Designing an antibody Fv against an Lrp/AsnC family regulator

Target, an Lrp/AsnC family transcriptional regulator from the TACK group: MYALTVKAYVLIQVTPGKTDEILEQLVKIQGVKQASPVTGRYDIIAYVEAESIADLGRIVTRSIRAISGVLSTETAVVISS

Starting antibody Fv: VH: EVQLEQSGAELMKPGASVKISCKATGYAVTEFNMEWIKQRPGHSLEWIGEIDPGIGYTYYNEKVKGKVTFTADASSNTAYMQLSSLTSEDSAVYYCARGGLNYKYWGQGTTLTVSS VL: DIELTQSPATLSVTPGDSVSLSCRASQSVSLELHWYQQKSHESPRLLIKYASELVSGIPSRFSGSGSGTDFTLSINSVETEDFGVYFCQQGKYRPATFGGGTKLDIK

In silico complex, binder last:
Amino acid sequence: MYALTVKAYVLIQVTPGKTDEILEQLVKIQGVKQASPVTGRYDIIAYVEAESIADLGRIVTRSIRAISGVLSTETAVVISS
Amino acid sequence: EVQLEQSGAELMKPGASVKISCKATGYAVTEFNMEWIKQRPGHSLEWIGEIDPGIGYTYYNEKVKGKVTFTADASSNTAYMQLSSLTSEDSAVYYCARGGLNYKYWGQGTTLTVSS
Amino acid sequence: DIELTQSPATLSVTPGDSVSLSCRASQSVSLELHWYQQKSHESPRLLIKYASELVSGIPSRFSGSGSGTDFTLSINSVETEDFGVYFCQQGKYRPATFGGGTKLDIK
Repeated sequence: MYALTVKAYVLIQVTPGKTDEILEQLVKIQGVKQASPVTGRYDIIAYVEAESIADLGRIVTRSIRAISGVLSTETAVVISS
Repeated sequence: EVQLEQSGAELMKPGASVKISCKATGYAVTEFNMEWIKQRPGHSLEWIGEIDPGIGYTYYNEKVKGKVTFTADASSNTAYMQLSSLTSEDSAVYYCARGGLNYKYWGQGTTLTVSS
Repeated sequence: DIELTQSPATLSVTPGDSVSLSCRASQSVSLELHWYQQKSHESPRLLIKYASELVSGIPSRFSGSGSGTDFTLSINSVETEDFGVYFCQQGKYRPATFGGGTKLDIK
């Protein structure tokens, strides 16, 4: 048996004008591998890897959501390959 | 079971380069970060940086930018750390560890001695 | 970078004593603080993760507490195999950082 990392995209809405500032903070968070500004109803998509669902929850709630100017997050866990 | 096996001790002269390997067994090296940690004698542990071989991601501690390069080879299931322009301050034990928010799986360490 | 300050630097005890080791962070790391034991010529061994979660296989005499900036590792009834150096580590922000260590000496 070989457990694999939990992989997720975290879809982030931010305070207008704060996108670059928040991107710089996101890439310093352990577990955040990429963060890209995007168009549409979200402002940033972050790619996050964690060793478990619990660790993913810790990254999102304790680190990502704690950034000043993050208005909302939605987490999409990768379900396969 | 997860194991990380590092290459053997190195004795090097100032100005040379060295490449330390870390072979993973029990999982595919592309599925987790490999992180590298330095410990000089009598000092605490110092995080050097990380590589995610699956997506080609690296992140280096600002203190070591320009000195260190991480690579990995999926076919041999091995991660590498190259140190360049060696000085006596590079003398230390270097560990690889499987990444995360904390470090459960560590290599046995590779001792690097830099002396003239 | 987040600085972790451990105290005391050295602690000498008799087997059976109970001890507490301190780790203080220069800024809040919430619960993202982990504890390791390192014996001579060995790699570190994870004892406690996320401030208070005992790692599988670690004796229950080890426990952790704290949040934010102030954290404690406790060993209830120290045994002779417990001597070594103990490090705290924060895993919230890059770079990951470690405390300077507390050396536990057995009298």

Binder residues carry the prefix H: (heavy chain) or L: (light chain), and target residues have none. Numbering is sequential along each chain rather than by an antibody scheme. All structures and outcomes here come from a computational model and remain unverified by experiment.

The site has three parts. The heavy chain faces the target's N-terminal stretch up to Lys7 and a patch comprising Lys33, Tyr47, Glu49 and Glu51. CDR-L3 lies along Val27 to Val32, where a helix ends in a loop. CDR-L1 and CDR-L2 meet the helix bearing Asp55, Arg58 and Arg62. Each mutant is made from, and compared with, the best design so far, initially the starting Fv.

1. With H:p.Glu31Asp and L:p.Gly91Ser, the predicted effect is negative. H:Glu31 in CDR-H1 packs against Leu4, hydrogen-bonds through its backbone to Thr5 and forms a salt bridge with Lys7, while L:Gly91 in CDR-L3 only grazes Gln30. Aspartate keeps the charge but may be too short to reach Lys7. The model cannot place this mutant confidently, so its contacts are unknown.

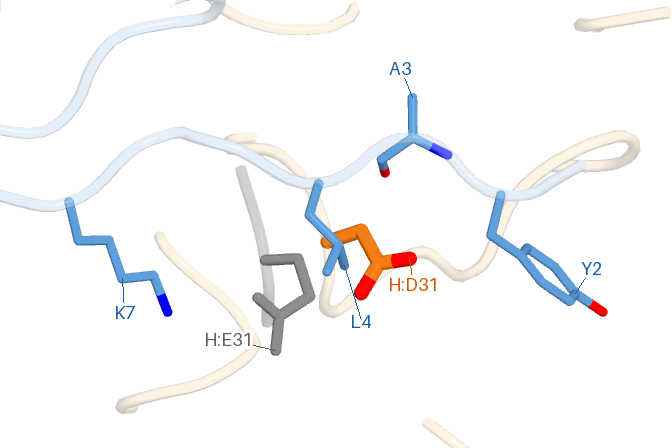
H:p.Glu31Asp near Tyr2, Ala3, Leu4 and Lys7, with the old side chain gray, the new one orange and target residues blue. These views use one predicted model apiece and draw its polar contacts as dashes; the description keeps to bonds found in a majority of the models.

2. The pair H:p.Asp52Glu and L:p.Tyr50Arg is expected to reduce affinity sharply. H:Asp52 in CDR-H2 pairs with Lys33 but sits close to the like charge of Glu49, which a longer acid might approach. L:Tyr50 in CDR-L2 hydrogen-bonds to Asp55 and rests against Arg58, which could repel an arginine. No reliable pose emerges to test either idea.

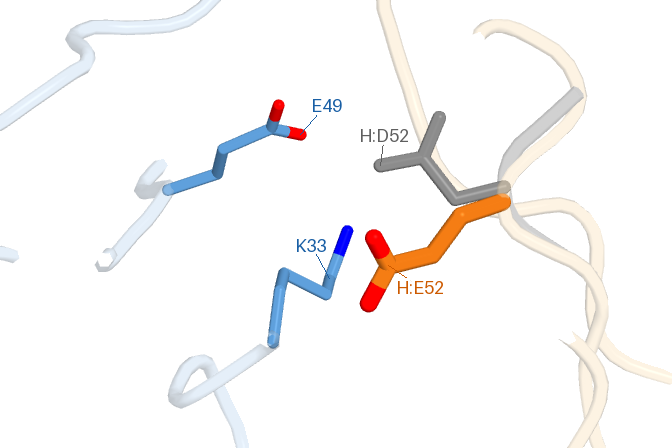
H:p.Asp52Glu beside Lys33 and Glu49, overlaid on the earlier design's pose.

3. Combining H:p.Glu31Ile with H:p.Tyr57Arg is predicted to impair binding severely. Isoleucine cannot form the salt bridge to Lys7, and arginine puts a positive charge where the ring of H:Tyr57, in CDR-H2, lies against Lys33. Either could be costly, and the binding geometry is left uncertain.

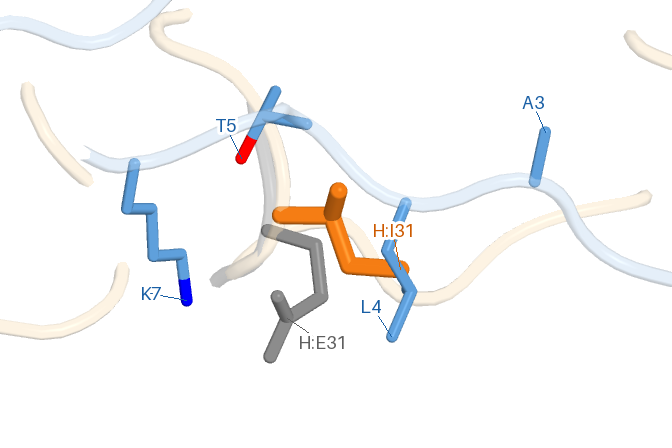
H:p.Glu31Ile with Ala3, Leu4, Thr5 and Lys7, superimposed on the earlier pose.

4. After H:p.Phe32Met and L:p.Arg94Val, the modelled interface deteriorates greatly. H:Phe32 covers Ala3, Leu4, Thr5 and Glu51. L:Arg94 hydrogen-bonds to the backbone of Val27, Ile29 and Val32, and its own backbone bonds to that of Lys28. Exposed carbonyls at a helix end suit a long hydrogen-bond donor, which valine is not. Without a dependable pose, the loss cannot be divided between the changes.

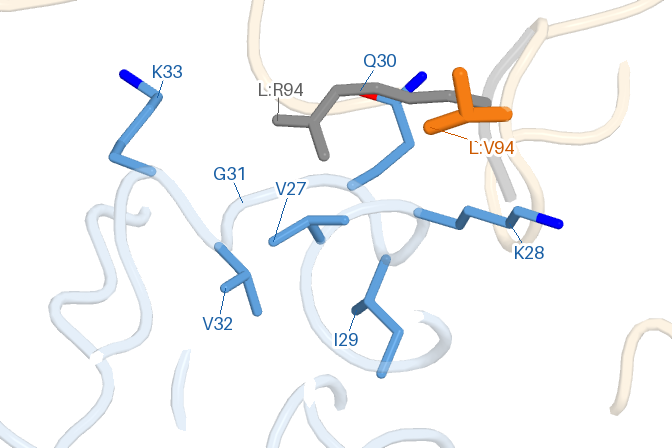
L:p.Arg94Val against Val27 through Lys33, placed on the earlier pose.

5. The mutant carrying H:p.Ala28Pro and H:p.Tyr57Phe is far superior by the score. H:Ala28 has no stable contact, whereas proline packs against Tyr2 and may also stiffen CDR-H1. H:Phe57 lies against Lys33 as the tyrosine did, so that contact needs no hydroxyl. The gain comes despite losing the H:Glu31 backbone bond to Thr5 and the H:Phe32 contact with Leu4. Neither change is tested alone, and both are carried forward in the new best design so far.

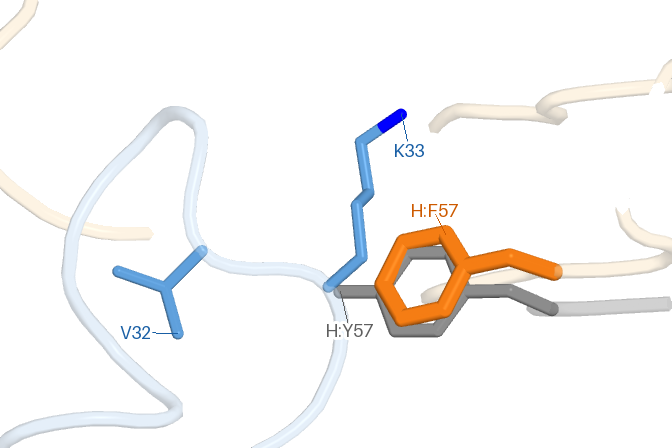
H:p.Tyr57Phe next to Val32 and Lys33.

6. For H:p.Asp52Phe with L:p.Gly91Asp, the predicted effect is strongly negative. Phenylalanine removes the repulsion with Glu49, but also the salt bridge to Lys33. Aspartate adds a charge near Gln30, where glycine had no side chain to accommodate. Both are plausible costs, though the model finds no trustworthy arrangement.

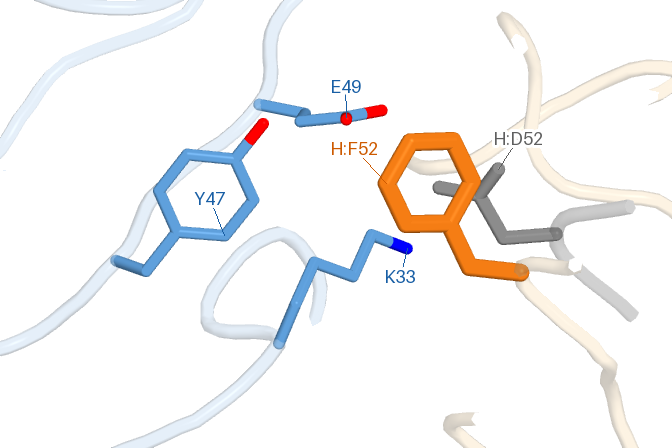
H:p.Asp52Phe among Lys33, Tyr47 and Glu49.

7. Together, H:p.Leu101Tyr and L:p.Tyr93His are expected to reduce affinity substantially. H:Leu101 in CDR-H3 nestles among Gln30, Asp55 and Ile59, and L:Tyr93 packs against Ile29. Tyrosine needs more room than leucine, while histidine offers Ile29 a smaller, more polar ring. No convincing pose shows which matters.

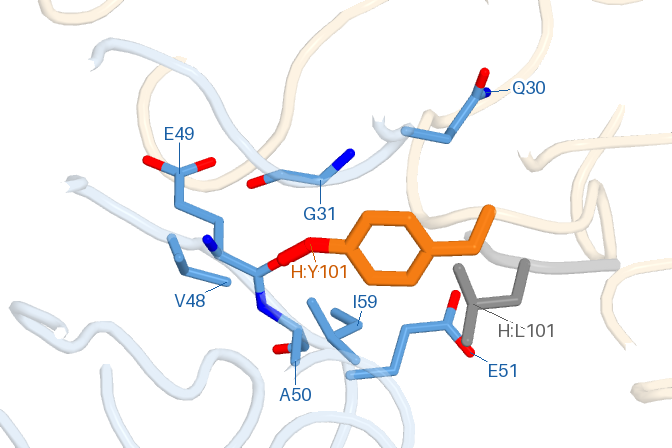
H:p.Leu101Tyr with Gln30, Gly31, Val48 to Glu51, and Ile59.

8. The single change L:p.Lys92Met leaves predicted binding essentially unchanged. Methionine keeps this CDR-L3 residue's backbone-to-backbone bond with Gln30 and its packing on Ser63, losing only the hydrogen bond to the Arg62 backbone. The lysine's charged tip therefore seems dispensable. With no gain, lysine stays.

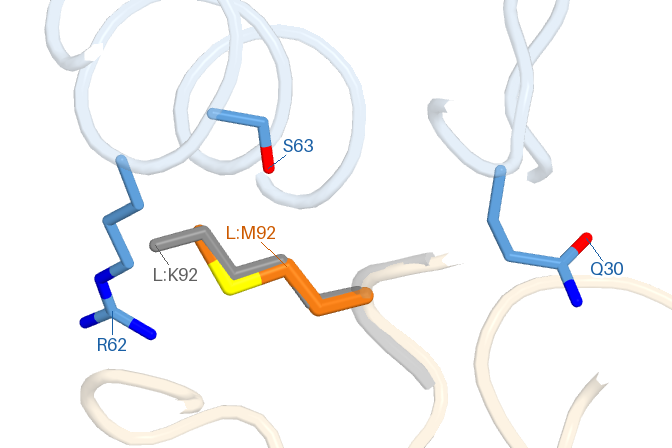
L:p.Lys92Met near Gln30, Arg62 and Ser63.

9. With H:p.Leu101Tyr and L:p.Gly91Ser, the design is about level by the score. H:Tyr101 keeps Gln30 and Ile59, leaves Asp55, reaches Gly31 and Glu49 to Glu51, and hydrogen-bonds to the Glu49 backbone. L:Ser91 still only brushes Gln30. The H:Gly100 backbone gains a bond to Gln30, H:Asn102 gains one to Glu51, and L:Leu31 meets Arg58. However, H:Arg98 loses its salt bridge to Glu51, and H:Phe32 leaves Thr5 and Glu51. These shifts apparently cancel, and neither change is kept. Their tolerance here casts suspicion, without proof, on L:His93 in mutant 7 and H:Asp31 in mutant 1.

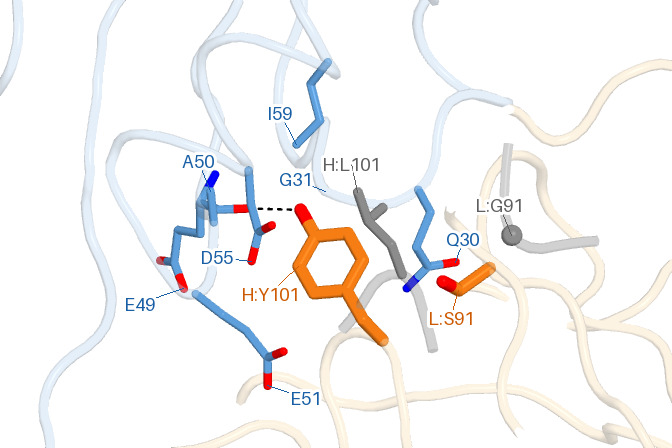
H:p.Leu101Tyr and L:p.Gly91Ser with Gln30, Gly31, Glu49 to Glu51, Asp55 and Ile59.

10. Introducing H:p.Glu31Tyr and L:p.Arg94Lys is predicted to impair binding heavily. H:Glu31, here packing on Leu4, gives way to a bulky, neutral ring. Lysine retains the charge of L:Arg94, but its single amine may not span the backbone of Val27, Ile29 and Val32 as a guanidinium does. The pose is too uncertain to confirm this.

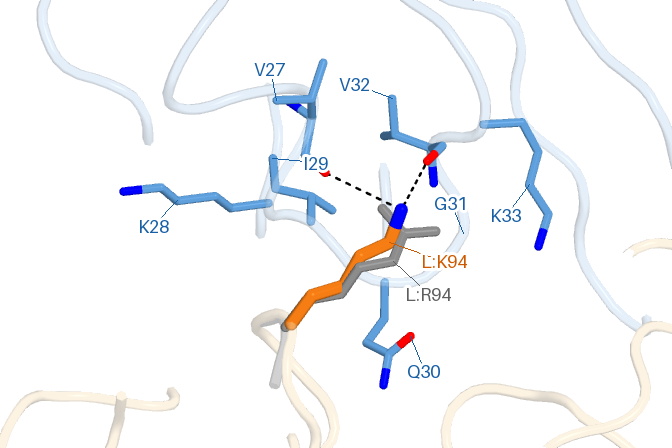
L:p.Arg94Lys alongside Val27 through Lys33.

11. The modelled interface deteriorates markedly with H:p.Pro28Arg and H:p.Gly99Tyr. The proline's packing on Tyr2 disappears, as does the glycine's faint contact with Glu51, and neither new side chain finds a stable partner. Replacing proline and glycine may also disturb the shapes of CDR-H1 and CDR-H3.

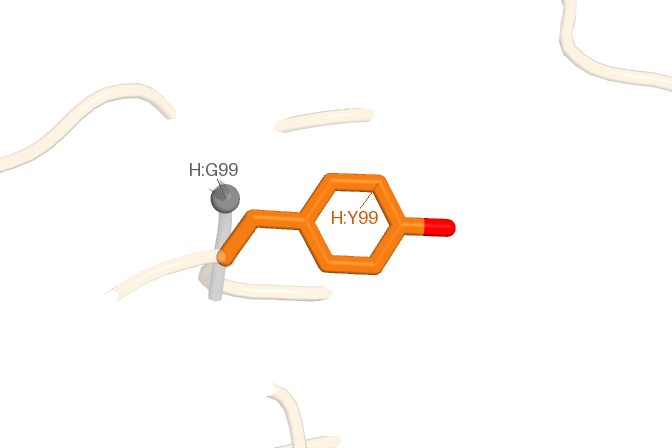
H:p.Gly99Tyr, with no target residue near enough to draw.

12. The mutant with H:p.Gly26Asn and L:p.Arg94Gln is far inferior by the score. L:Gln94 preserves the arginine's hydrogen bonds to the target backbone and adds packing on Ile29 and Gln30. H:Asn26 loses the glycine's slight contact with Tyr2. Elsewhere, H:Pro28 leaves Tyr2, H:Phe32 leaves Thr5, H:Glu31 gains backbone bonds to Thr5, and H:Asn33 switches its hydrogen bond from Lys33 to Glu49. A shifted CDR-H1 or the missing arginine charge could be responsible, but the contacts do not settle it.

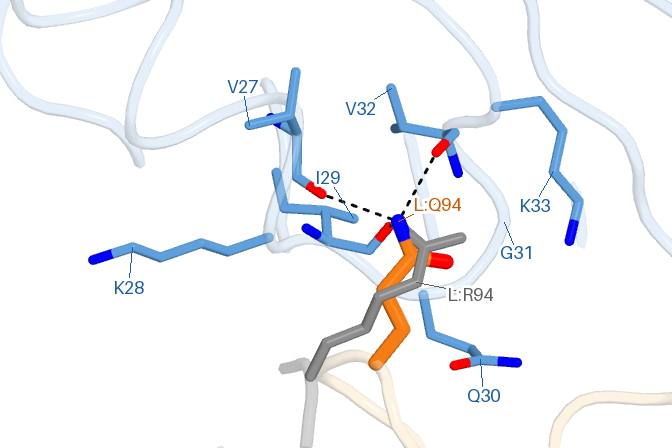
L:p.Arg94Gln facing Val27 through Lys33.

13. On its own, H:p.Glu31Asn is expected to reduce affinity greatly. Asparagine still packs on Leu4 and even adds a hydrogen bond to the Ala3 backbone, so the contacts do not explain the drop. Glutamate may supply both the reach and the charge needed near Lys7, although that salt bridge does not appear in every model. This would fit the aspartate, isoleucine and tyrosine mutants too.

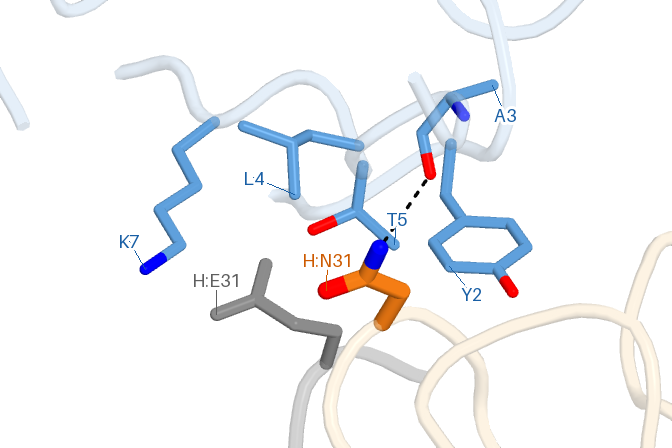
H:p.Glu31Asn with Tyr2 to Thr5 and Lys7.

14. For H:p.Asp52Glu with L:p.Gly91Lys, the predicted effect is very negative. The acid between Lys33 and Glu49 lengthens, and a long cation replaces the glycine beside Gln30. The model gives no reliable placement. Both mutants containing H:Glu52 fare badly, hinting at a tight length requirement, but each carries a second change.

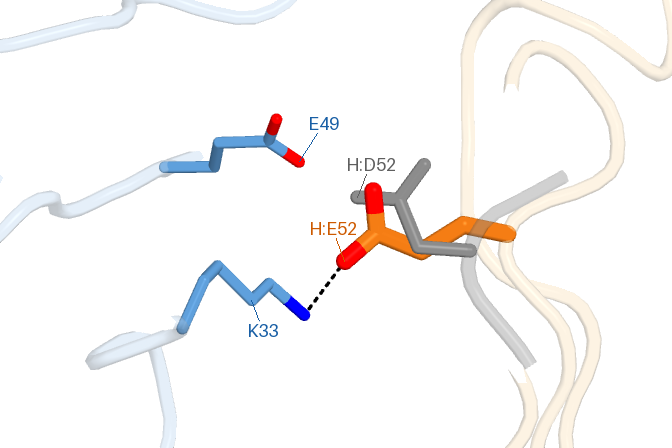
H:p.Asp52Glu near Lys33 and Glu49.

15. The changes H:p.Phe32Val and L:p.Glu32Lys are predicted to impair binding drastically. Valine offers less surface to Ala3, Thr5 and Glu51 than the ring does. L:Glu32 in CDR-L1 forms a salt bridge with Arg62, so lysine would turn attraction into repulsion. Both explanations are inferences, as the pose is unresolved.

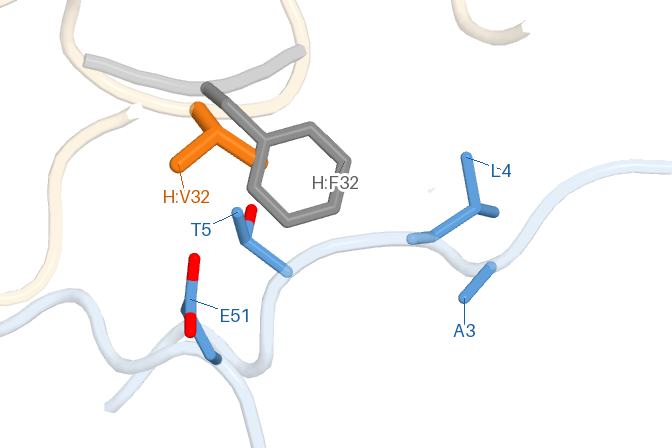
H:p.Phe32Val with Ala3, Leu4, Thr5 and Glu51, overlaid on the earlier pose.

16. With H:p.Phe57Val alone, the modelled interface deteriorates steeply, and no credible pose remains. Tyrosine and phenylalanine both lie against Lys33, where a ring can cover the lysine's hydrocarbon chain and may attract its charge. Valine is hydrophobic too, but probably lacks the reach and flat face.

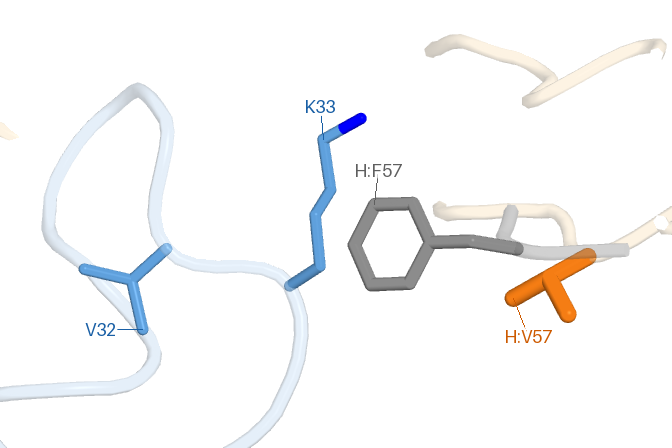
H:p.Phe57Val beside Val32 and Lys33, superimposed on the earlier pose.

17. The change L:p.Glu32Asp is expected to enhance affinity. Both acids form a salt bridge with Arg62, so the contacts alone do not account for the gain. The shorter, less flexible aspartate may hold its charge in a better position. This mutant becomes the best design so far.

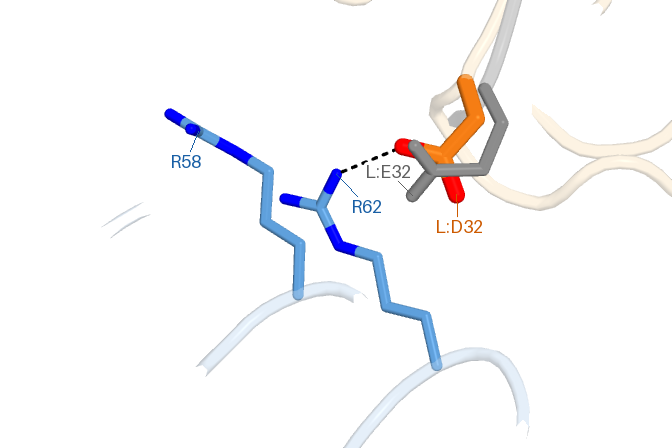
L:p.Glu32Asp near Arg58 and Arg62.

18. With L:p.Tyr50Phe, the predicted effect is neutral. The ring still packs on Arg58, the hydrogen bond to Asp55 is lost, and H:Glu50 gains one to Gln30. Either the hydroxyl contributes little or the new bond compensates. Tyrosine is retained.

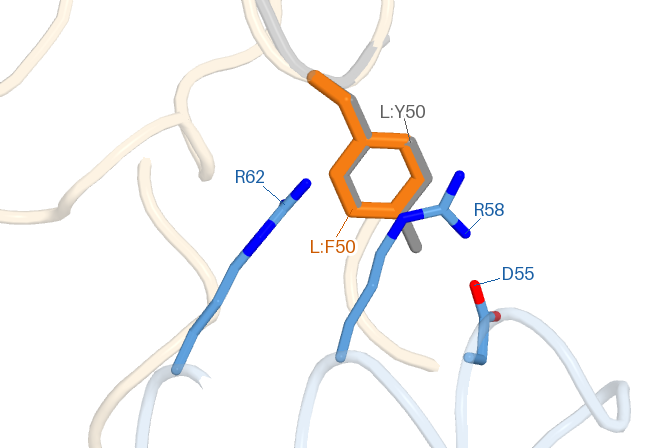
L:p.Tyr50Phe with Asp55, Arg58 and Arg62.

The best design overall is mutant 17, carrying H:p.Ala28Pro, H:p.Tyr57Phe and L:p.Glu32Asp. It is far superior to the start by the score, and its interface is modelled with confidence.

Final design: VH: EVQLEQSGAELMKPGASVKISCKATGYPVTEFNMEWIKQRPGHSLEWIGEIDPGIGFTYYNEKVKGKVTFTADASSNTAYMQLSSLTSEDSAVYYCARGGLNYKYWGQGTTLTVSS VL: DIELTQSPATLSVTPGDSVSLSCRASQSVSLDLHWYQQKSHESPRLLIKYASELVSGIPSRFSGSGSGTDFTLSINSVETEDFGVYFCQQGKYRPATFGGGTKLDIK

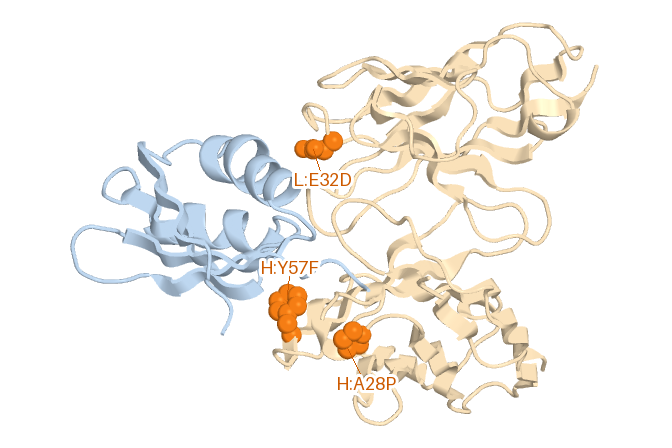
The final complex, with the target pale blue, the binder pale orange and the side chains that differ from the start as orange spheres.

For this target, the predictions favor complementary charges of suitable length. The clearest cases are H:Glu31 near Lys7 and L:Asp32 against Arg62. H:Asp52 pairs with Lys33, although it is only ever changed alongside another residue. The salt bridges from H:Arg98 to Glu51 and from L:Glu53 to Arg58 persist, but those positions are never varied.

The predictions also favor an aromatic ring at H:57 against Lys33, with phenylalanine there accompanied by H:Pro28 against Tyr2. Paired changes give weaker support for keeping H:Phe32 on Thr5 and Glu51, L:Tyr93 on Ile29, and L:Arg94 along the backbone from Val27 to Val32. There is more freedom at L:92, which accepts methionine, and L:50, which accepts phenylalanine, while H:Tyr101 and L:Ser91 are tolerated together.

The modelled results argue against replacing H:Glu31, shrinking the ring at H:57 and, less directly, placing cations opposite Lys33, Arg58 or Arg62, or bulky or charged residues at H:Gly99 and L:Gly91. An extra hydrogen bond does not by itself bring better predicted binding.